The target is the periplasmic mercury ion-binding protein from Pseudomonadota.

Target sequence: MKNLILIMSMFISFGVTAAEKTVTLDVPGMFCPTCPITVKKSLINVDGVKDVKVSLKDKTAIVTYEDEAADVEDLTFATENSGYPSTVRK

Starting minibinder sequence: PIEEIIEIIESEDDPEILQQKLPIIFRKLRAAAIEMKRRGVADAREQIMDANNKLSKKFRGNKEVRREIRDNFRRAFEILRQ

Structure prediction before any mutation:
Amino acid sequence: MKNLILIMSMFISFGVTAAEKTVTLDVPGMFCPTCPITVKKSLINVDGVKDVKVSLKDKTAIVTYEDEAADVEDLTFATENSGYPSTVRK
Amino acid sequence: PIEEIIEIIESEDDPEILQQKLPIIFRKLRAAAIEMKRRGVADAREQIMDANNKLSKKFRGNKEVRREIRDNFRRAFEILRQ
């Protein structure tokens, strides 16, 4: 009985997270096979970014981030200064 | 030249005090960008972006201050581009 309570408490606590948002960035300057590596690196280094999925085919970066730590302007600034200006897709 | 800026950022734990130092940081940043451009420092953009990320992290709950930081760092990047 005590062990079951500890397990349930652990699962419940793990489900409480900071607010996360997902945004798609259009990155039209990605023309090369290595461009996605640079774009991903620039975004993952922004404080609060949790995940970055870059598509060369679609010329997009899908970013999951903590709303408290970052906003979309922090993200577009990072890609701009890596040489790959981006805009937020609605 | 960026090392001095990073030391200021990392030495101040109080965001309100650090915010008061931003004018000094931005003045040193502009000077560092000019010097790095003159010297042809290969990783100048990476060093400046590293300082931007470290400074912005100090203001997690304050997007207005982060916007001010971005505006000033953008000017430093423009110096490198000229």

Every structure and every conclusion about binding here is computed rather than measured.

Q: Will the target be bound less tightly after the swap Asn53Tyr in the binder?

A: No, more tightly, by prediction. Asn53, on the binder's third helix, only grazes target Asn45. Tyrosine rests against target Asn45 and Val46 and hydrogen-bonds to the backbone of Ser42, while binder Met49 gains contact with target Asn81. The longer, aromatic side chain probably covers surface that asparagine cannot reach. This mutant becomes the incumbent, the design to beat.

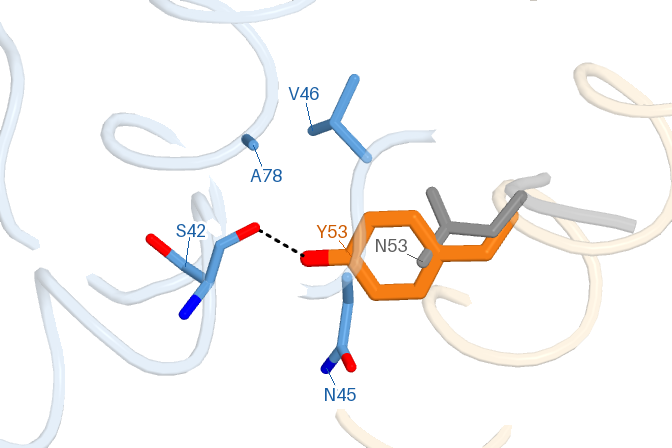
Asn53Tyr beside target Ser42, Asn45, Val46 and Ala78, with the old side chain gray, the new one orange and the target's residues blue. Each close-up shows one of several predicted models, with close polar atoms joined by dashes; some don't hold up in repeat predictions, and the text doesn't count them.

Q: Does Asn52Tyr/Arg70Asn leave the binder's affinity intact?

A: No, predicted affinity drops. Tyr52 lies against target Phe77, which Asn52 hardly reaches. But Arg70, on the fourth helix, forms salt bridges with target Asp71, Glu73 and Asp74, and the short, neutral asparagine replaces these with only a hydrogen bond to Asp74. Losing a positive charge beside this acidic patch is a plausible cause, though the swaps are not tested separately. The incumbent stays.

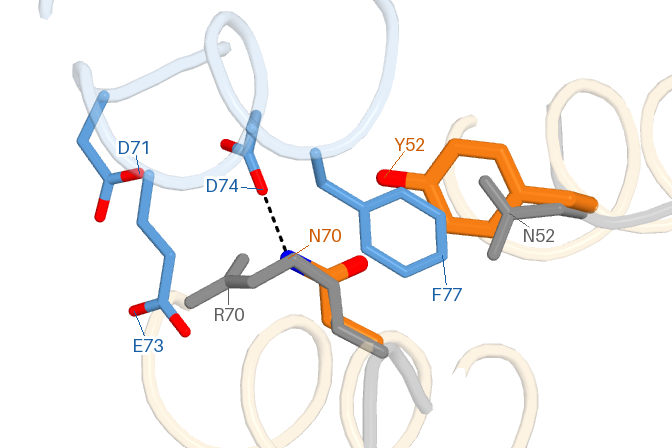
Arg70Asn and Asn52Tyr with target Asp71, Glu73, Asp74 and Phe77.

Q: Would Tyr53Glu/Arg60Trp likely compromise the binder's hold on the target?

A: Yes, the predicted hold suffers badly, and the mutant cannot be placed reliably on the target. In the incumbent, Tyr53 covers target Asn45 and Val46, and Arg60, in the loop between the third and fourth helices, pairs with target Asp47 and Glu66. The swaps remove both arrangements and make the binder more negative, which probably suits this acidic surface poorly.

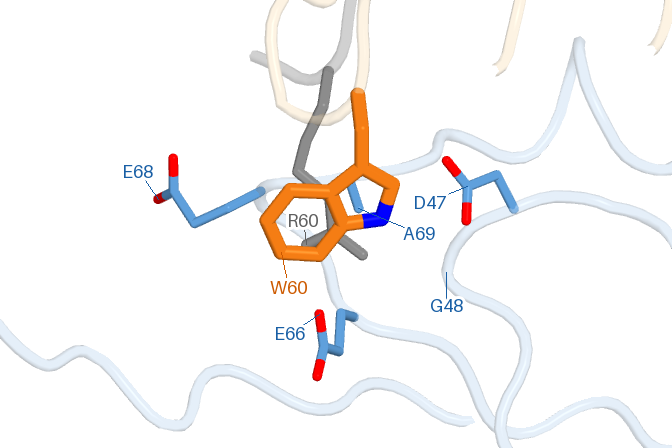
Arg60Trp with target Asp47, Glu66, Glu68 and Ala69.

Q: If the binder carried Arg70Leu/Phe77Leu, would its binding get stronger?

A: No, it is predicted to weaken sharply, with no trustworthy bound arrangement. Leucine cannot reproduce the salt bridges from Arg70 to target Asp71, Glu73 and Asp74. It is also smaller than the binder's Phe77, which sits against the target's own Phe77 and Asn81. This pair alone cannot tell us which loss matters more.

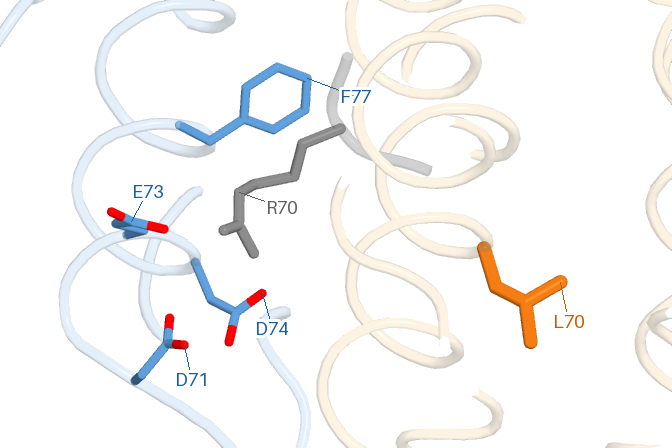
Arg70Leu laid onto the earlier design's pose, with target Asp71, Glu73, Asp74 and Phe77.

Q: What's the predicted effect of Asn52His/Ser56His on binding?

A: Positive. On the third helix, His52 settles against target Phe77, and His56 touches and hydrogen-bonds to target Asp74, where serine has no lasting contact. Binder Arg66 gains hydrogen bonds to the backbone of target Glu68 and Ala69, although Arg70 loses its salt bridge to Glu73. Histidine offers both a flat ring and polar nitrogens, which may suit a place where aromatic and acidic residues meet. Both swaps enter the incumbent.

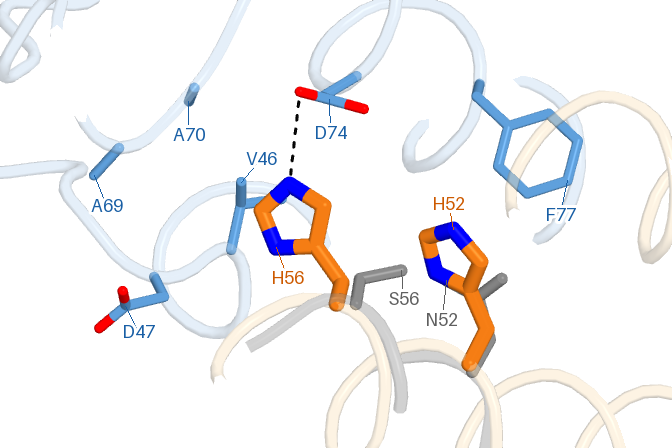
Ser56His and Asn52His with target Asp47, Ala69, Asp74 and Phe77.

Q: What does Phe77Tyr do to affinity for the target?

A: It lowers predicted affinity steeply. The new ring, on the fourth helix, still meets target Phe77 and Asn81. Around it, however, binder Met49 loses target Phe77 and Ala78, and binder Phe73 loses target Phe77, while His56 picks up target Asp47 and Ala69. The added hydroxyl may need room that is not there, disturbing the neighboring hydrophobic contacts. The incumbent keeps phenylalanine.

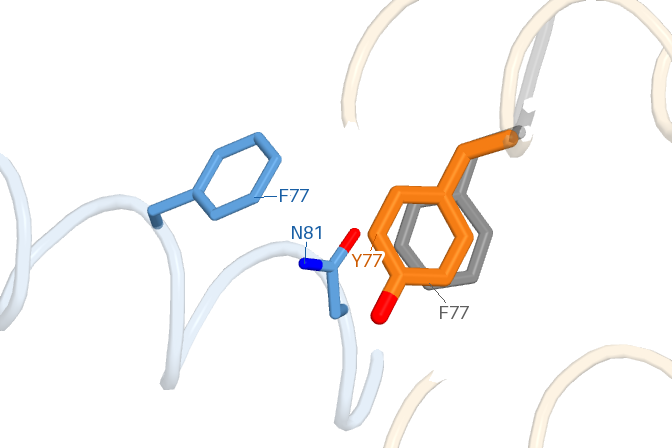
Binder Phe77Tyr with target Phe77 and Asn81.

Q: Will the target be bound less tightly after His52Ile/Arg74Lys?

A: Yes, far less tightly in the model. Both binder positions touch target Phe77 before and after, so their own contacts do not explain the drop. Elsewhere, binder Arg67 and Arg70 gain salt bridges to target Glu73, but His56 lies less closely against target Asp74 and Arg66 loses contacts with Glu68 and Ala69. Neither swap is kept.

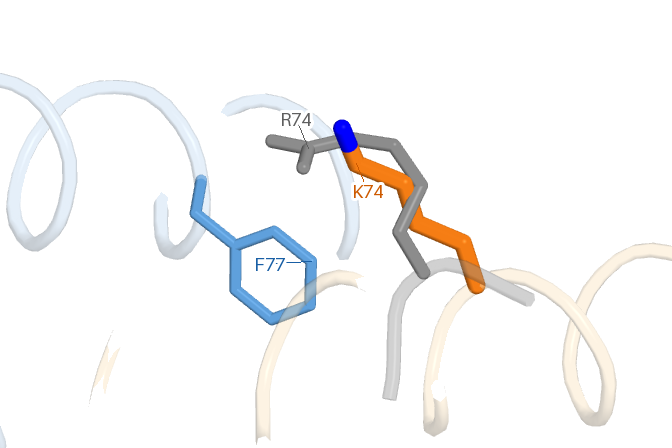
Arg74Lys with target Phe77.

Q: Does Lys63Tyr/Arg70Leu leave the binder's affinity intact?

A: No, predicted affinity collapses, and no dependable complex emerges. Lys63, early in the fourth helix, only brushes target Asp71 at this stage, whereas Arg70 pairs with target Asp74 and lies along Glu73 and Phe77. Both positive charges vanish from an acidic neighborhood. Arg70Leu is shared with the earlier mutant that could not be placed, making it the stronger suspect.

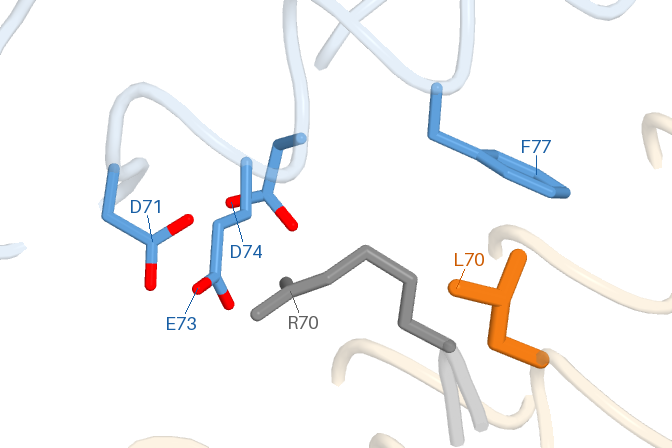
Arg70Leu with target Asp71, Glu73, Asp74 and Phe77.

Q: Would Arg60Lys/Arg74Met likely compromise the hold on the target?

A: Yes, and severely, according to the prediction. Lys60 keeps the salt bridge to target Glu66 but gives up Asp47 and Ala69, and neighboring binder Gly61 loses its backbone hydrogen bond to target Glu68. Met74 scarcely reaches target Phe77, which Arg74 lies against. New salt bridges elsewhere do not compensate. Arginine's broad charged tip may span several acids in a way that lysine's cannot. Both arginines stay.

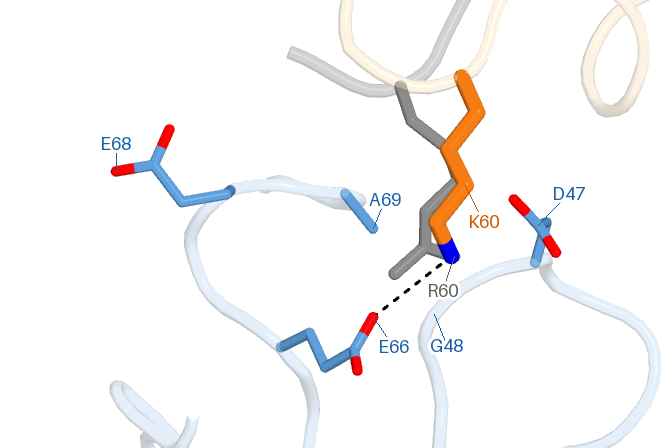
Arg60Lys with target Asp47, Glu66, Glu68 and Ala69.

Q: If the binder carried His52Tyr/Tyr53Trp, would its binding get stronger?

A: No, it is expected to become much weaker. Tyr52 keeps contact with target Phe77 and adds a hydrogen bond to Asp74. Trp53 keeps target Val46 but trades Ser42 and Asn45 for Asp74. With both larger rings now at Asp74, binder Arg66 loses its salt bridges to that residue and to Asp71, which suggests crowding. The incumbent stands.

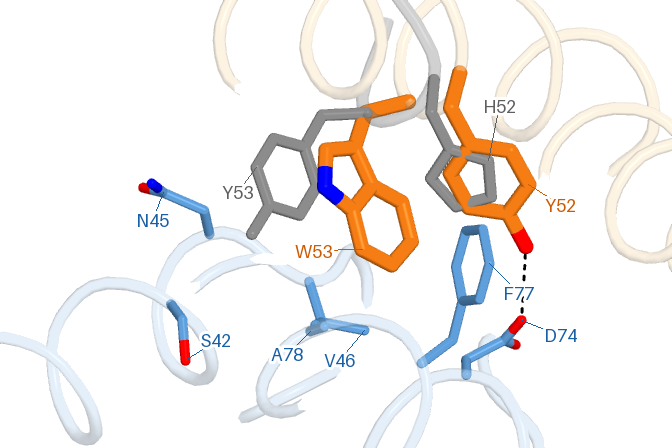
Tyr53Trp and His52Tyr with target Ser42, Asn45, Val46, Asp74 and Phe77.

Q: What's the predicted effect of Pro1Gln/Lys57Arg on binding?

A: Positive. Position 1, at the binder's tip, has no lasting target contact as either residue. Arg57, on the third helix, rests against target Asp47 just as lysine does. Arginine is a reasonable neighbor for an aspartate, but no new salt bridge appears, and the contacts leave the gain unexplained. Both swaps are carried forward.

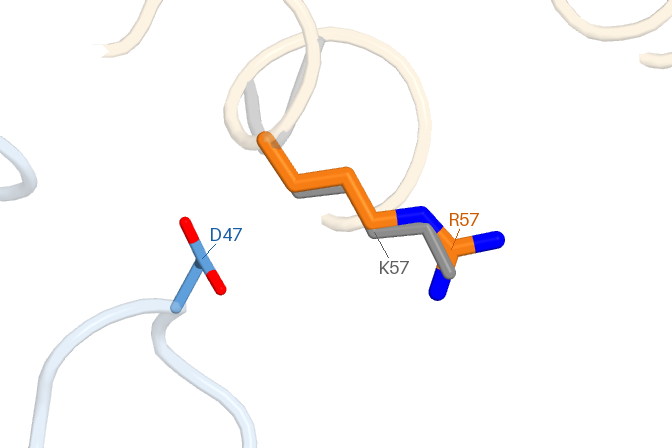
Lys57Arg with target Asp47.

Q: What does Arg70Tyr/Arg74Asn do to affinity?

A: It lowers predicted affinity drastically, leaving no credible binding pose. In the incumbent, Arg70 pairs with target Asp71 and Asp74, and both arginines lie against target Phe77. Tyrosine supplies bulk without charge, and asparagine has far less reach. Every mutant that replaces Arg70 has fared worse, although each also carries another swap.

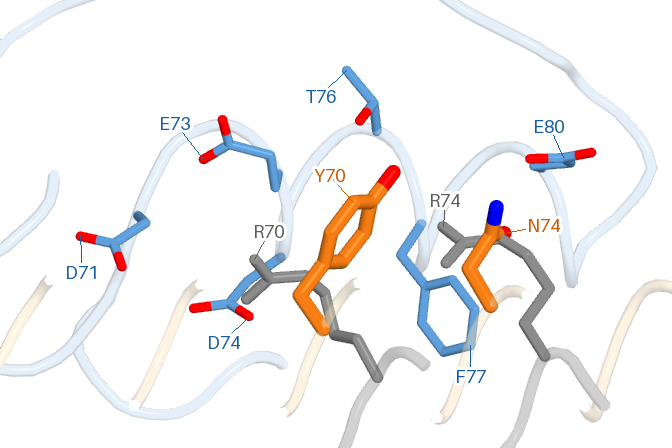
Arg70Tyr and Arg74Asn with target Asp71, Glu73, Asp74 and Phe77.

Q: Will the target be bound less tightly after Tyr53Phe/Phe77Leu?

A: No, about equally tightly, by prediction. Phe53 gives up the hydrogen bond to target Ser42 but keeps Asn45 and Val46 and adds Ala78. Leu77 still touches target Phe77 and releases Asn81, which binder Arg45 now lies against. The ring at 53 therefore seems to matter more than its hydroxyl. Leucine is also tolerable at 77 here, pointing again to Arg70Leu in their earlier pairing. The incumbent is unchanged.

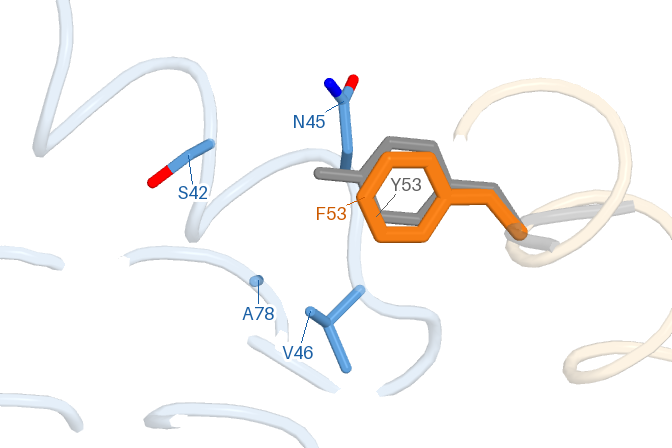
Tyr53Phe with target Ser42, Asn45, Val46 and Ala78.

Q: Does Phe77Asn leave the binder's affinity intact?

A: Yes, predicted affinity is essentially intact. Asn77 exchanges the ring's contacts with target Phe77 and Asn81 for a hydrogen bond to Asn81. Nearby, binder Tyr53 loses its bond to target Ser42 and takes over Ala78 from Met49. Since a small polar residue is accepted, tyrosine's trouble here probably comes from its length more than its polarity. With no gain, phenylalanine remains.

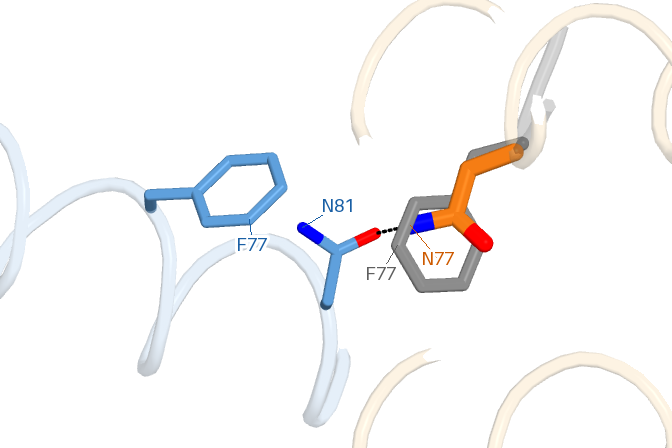
Binder Phe77Asn with target Phe77 and Asn81.

Q: Would Tyr53Asn/His56Met likely compromise the hold on the target?

A: Yes, the modelled hold loosens greatly. Restoring asparagine at 53 sacrifices target Ser42 and Val46 and leaves only a glancing touch on Asn45. Methionine cannot reproduce the hydrogen bonds from His56 to target Asp74 and the Ala69 backbone. Binder Lys63 and Arg66 lose contacts too. The mutant undoes parts of earlier gains, and both losses probably contribute.

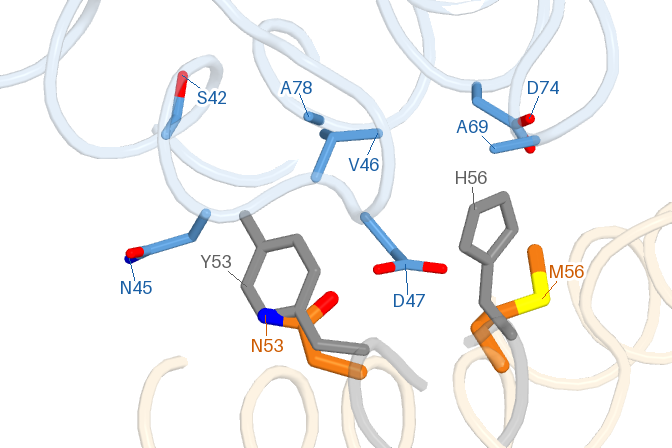
His56Met and Tyr53Asn with target Ser42, Asn45, Val46, Ala69 and Asp74.

Q: If the binder carried Met49Leu/Phe77Leu, would its binding get stronger?

A: No, it is predicted to weaken instead. Leu49, on the third helix, keeps target Phe77 but trades Ala78 for Asn81, while Leu77 only skims target Phe77 and Asn81. Binder Tyr53 also loses its bond to target Ser42. Because Leu77 is tolerated alongside Phe53, the cost may lie in replacing flexible methionine with branched leucine, or in shortening both side chains together. Neither swap is adopted.

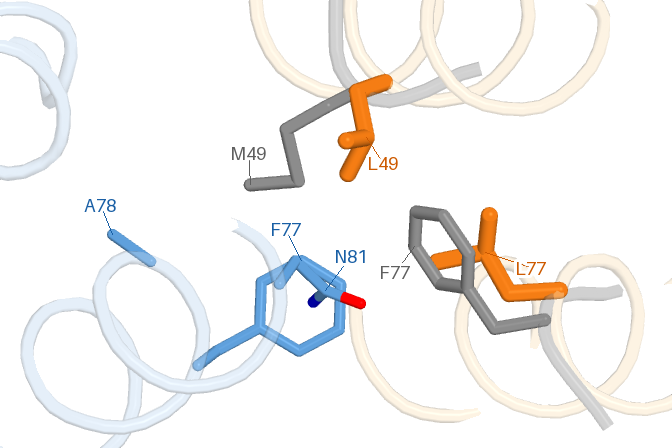
Met49Leu and Phe77Leu with target Phe77, Ala78 and Asn81.

Q: What's the predicted effect of Arg60Lys/Lys63Asn on binding?

A: Negative, and strongly so. In the incumbent, Arg60 forms salt bridges with target Asp47, Glu66 and Glu68, and Lys63 with target Asp67 and Asp71. Lys60 retains only contact with Ala69, and Asn63 has no lasting partner. Binder Arg66 also slips from target Glu68. This end of the interface appears to depend on well-placed positive charges, and the incumbent stays.

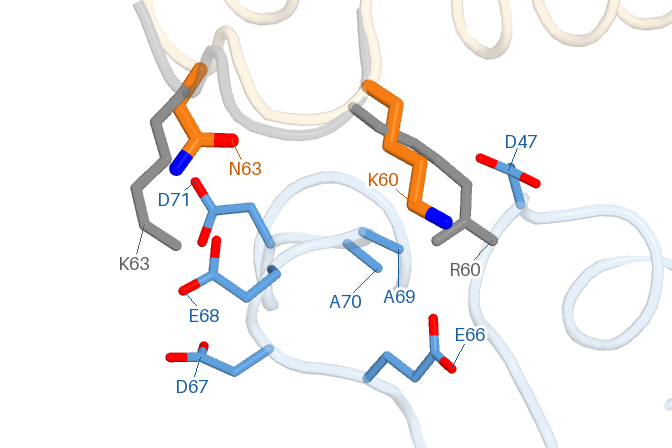
Arg60Lys and Lys63Asn with target Asp47, Glu66, Asp67, Glu68 and Asp71.

The best design overall carries Pro1Gln/Asn52His/Asn53Tyr/Ser56His/Lys57Arg. It is predicted to bind far better than the starting binder, with a confidently modelled interface.

Final sequence: QIEEIIEIIESEDDPEILQQKLPIIFRKLRAAAIEMKRRGVADAREQIMDAHYKLHRKFRGNKEVRREIRDNFRRAFEILRQ

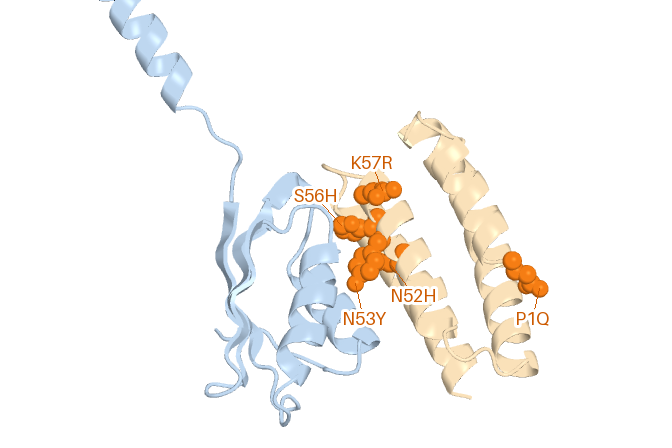
The final complex, with the target pale blue, the binder pale orange and the side chains that differ from the start as orange spheres.

So what does this target want from a binder? The predictions favor long, positively charged side chains along its acidic stretch: Arg60 facing target Asp47, Glu66 and Glu68, Lys63 facing Asp67 and Asp71, and Arg66 and Arg70 facing Asp71 and Asp74. On the binder's third helix they favor a tyrosine or phenylalanine ring at 53 over target Asn45 and Val46, the clearest gain from a single swap. They also favor His52 against target Phe77 together with His56 bonding to Asp74. Arg57 beside target Asp47 arrives with Gln1, so its own contribution is uncertain.

Around target Phe77, the predictions favor keeping binder Met49, Phe73 and Arg74, while binder position 77 accepts phenylalanine, asparagine or, in some settings, leucine. Tyrosine at 77 is the most directly supported thing to avoid. On the evidence of paired swaps, the predictions also disfavor removing the charge at 63 or 70, substituting lysine for arginine at 60 or 74, enlarging the rings at 52 and 53 together, and placing a short or acidic residue at 53.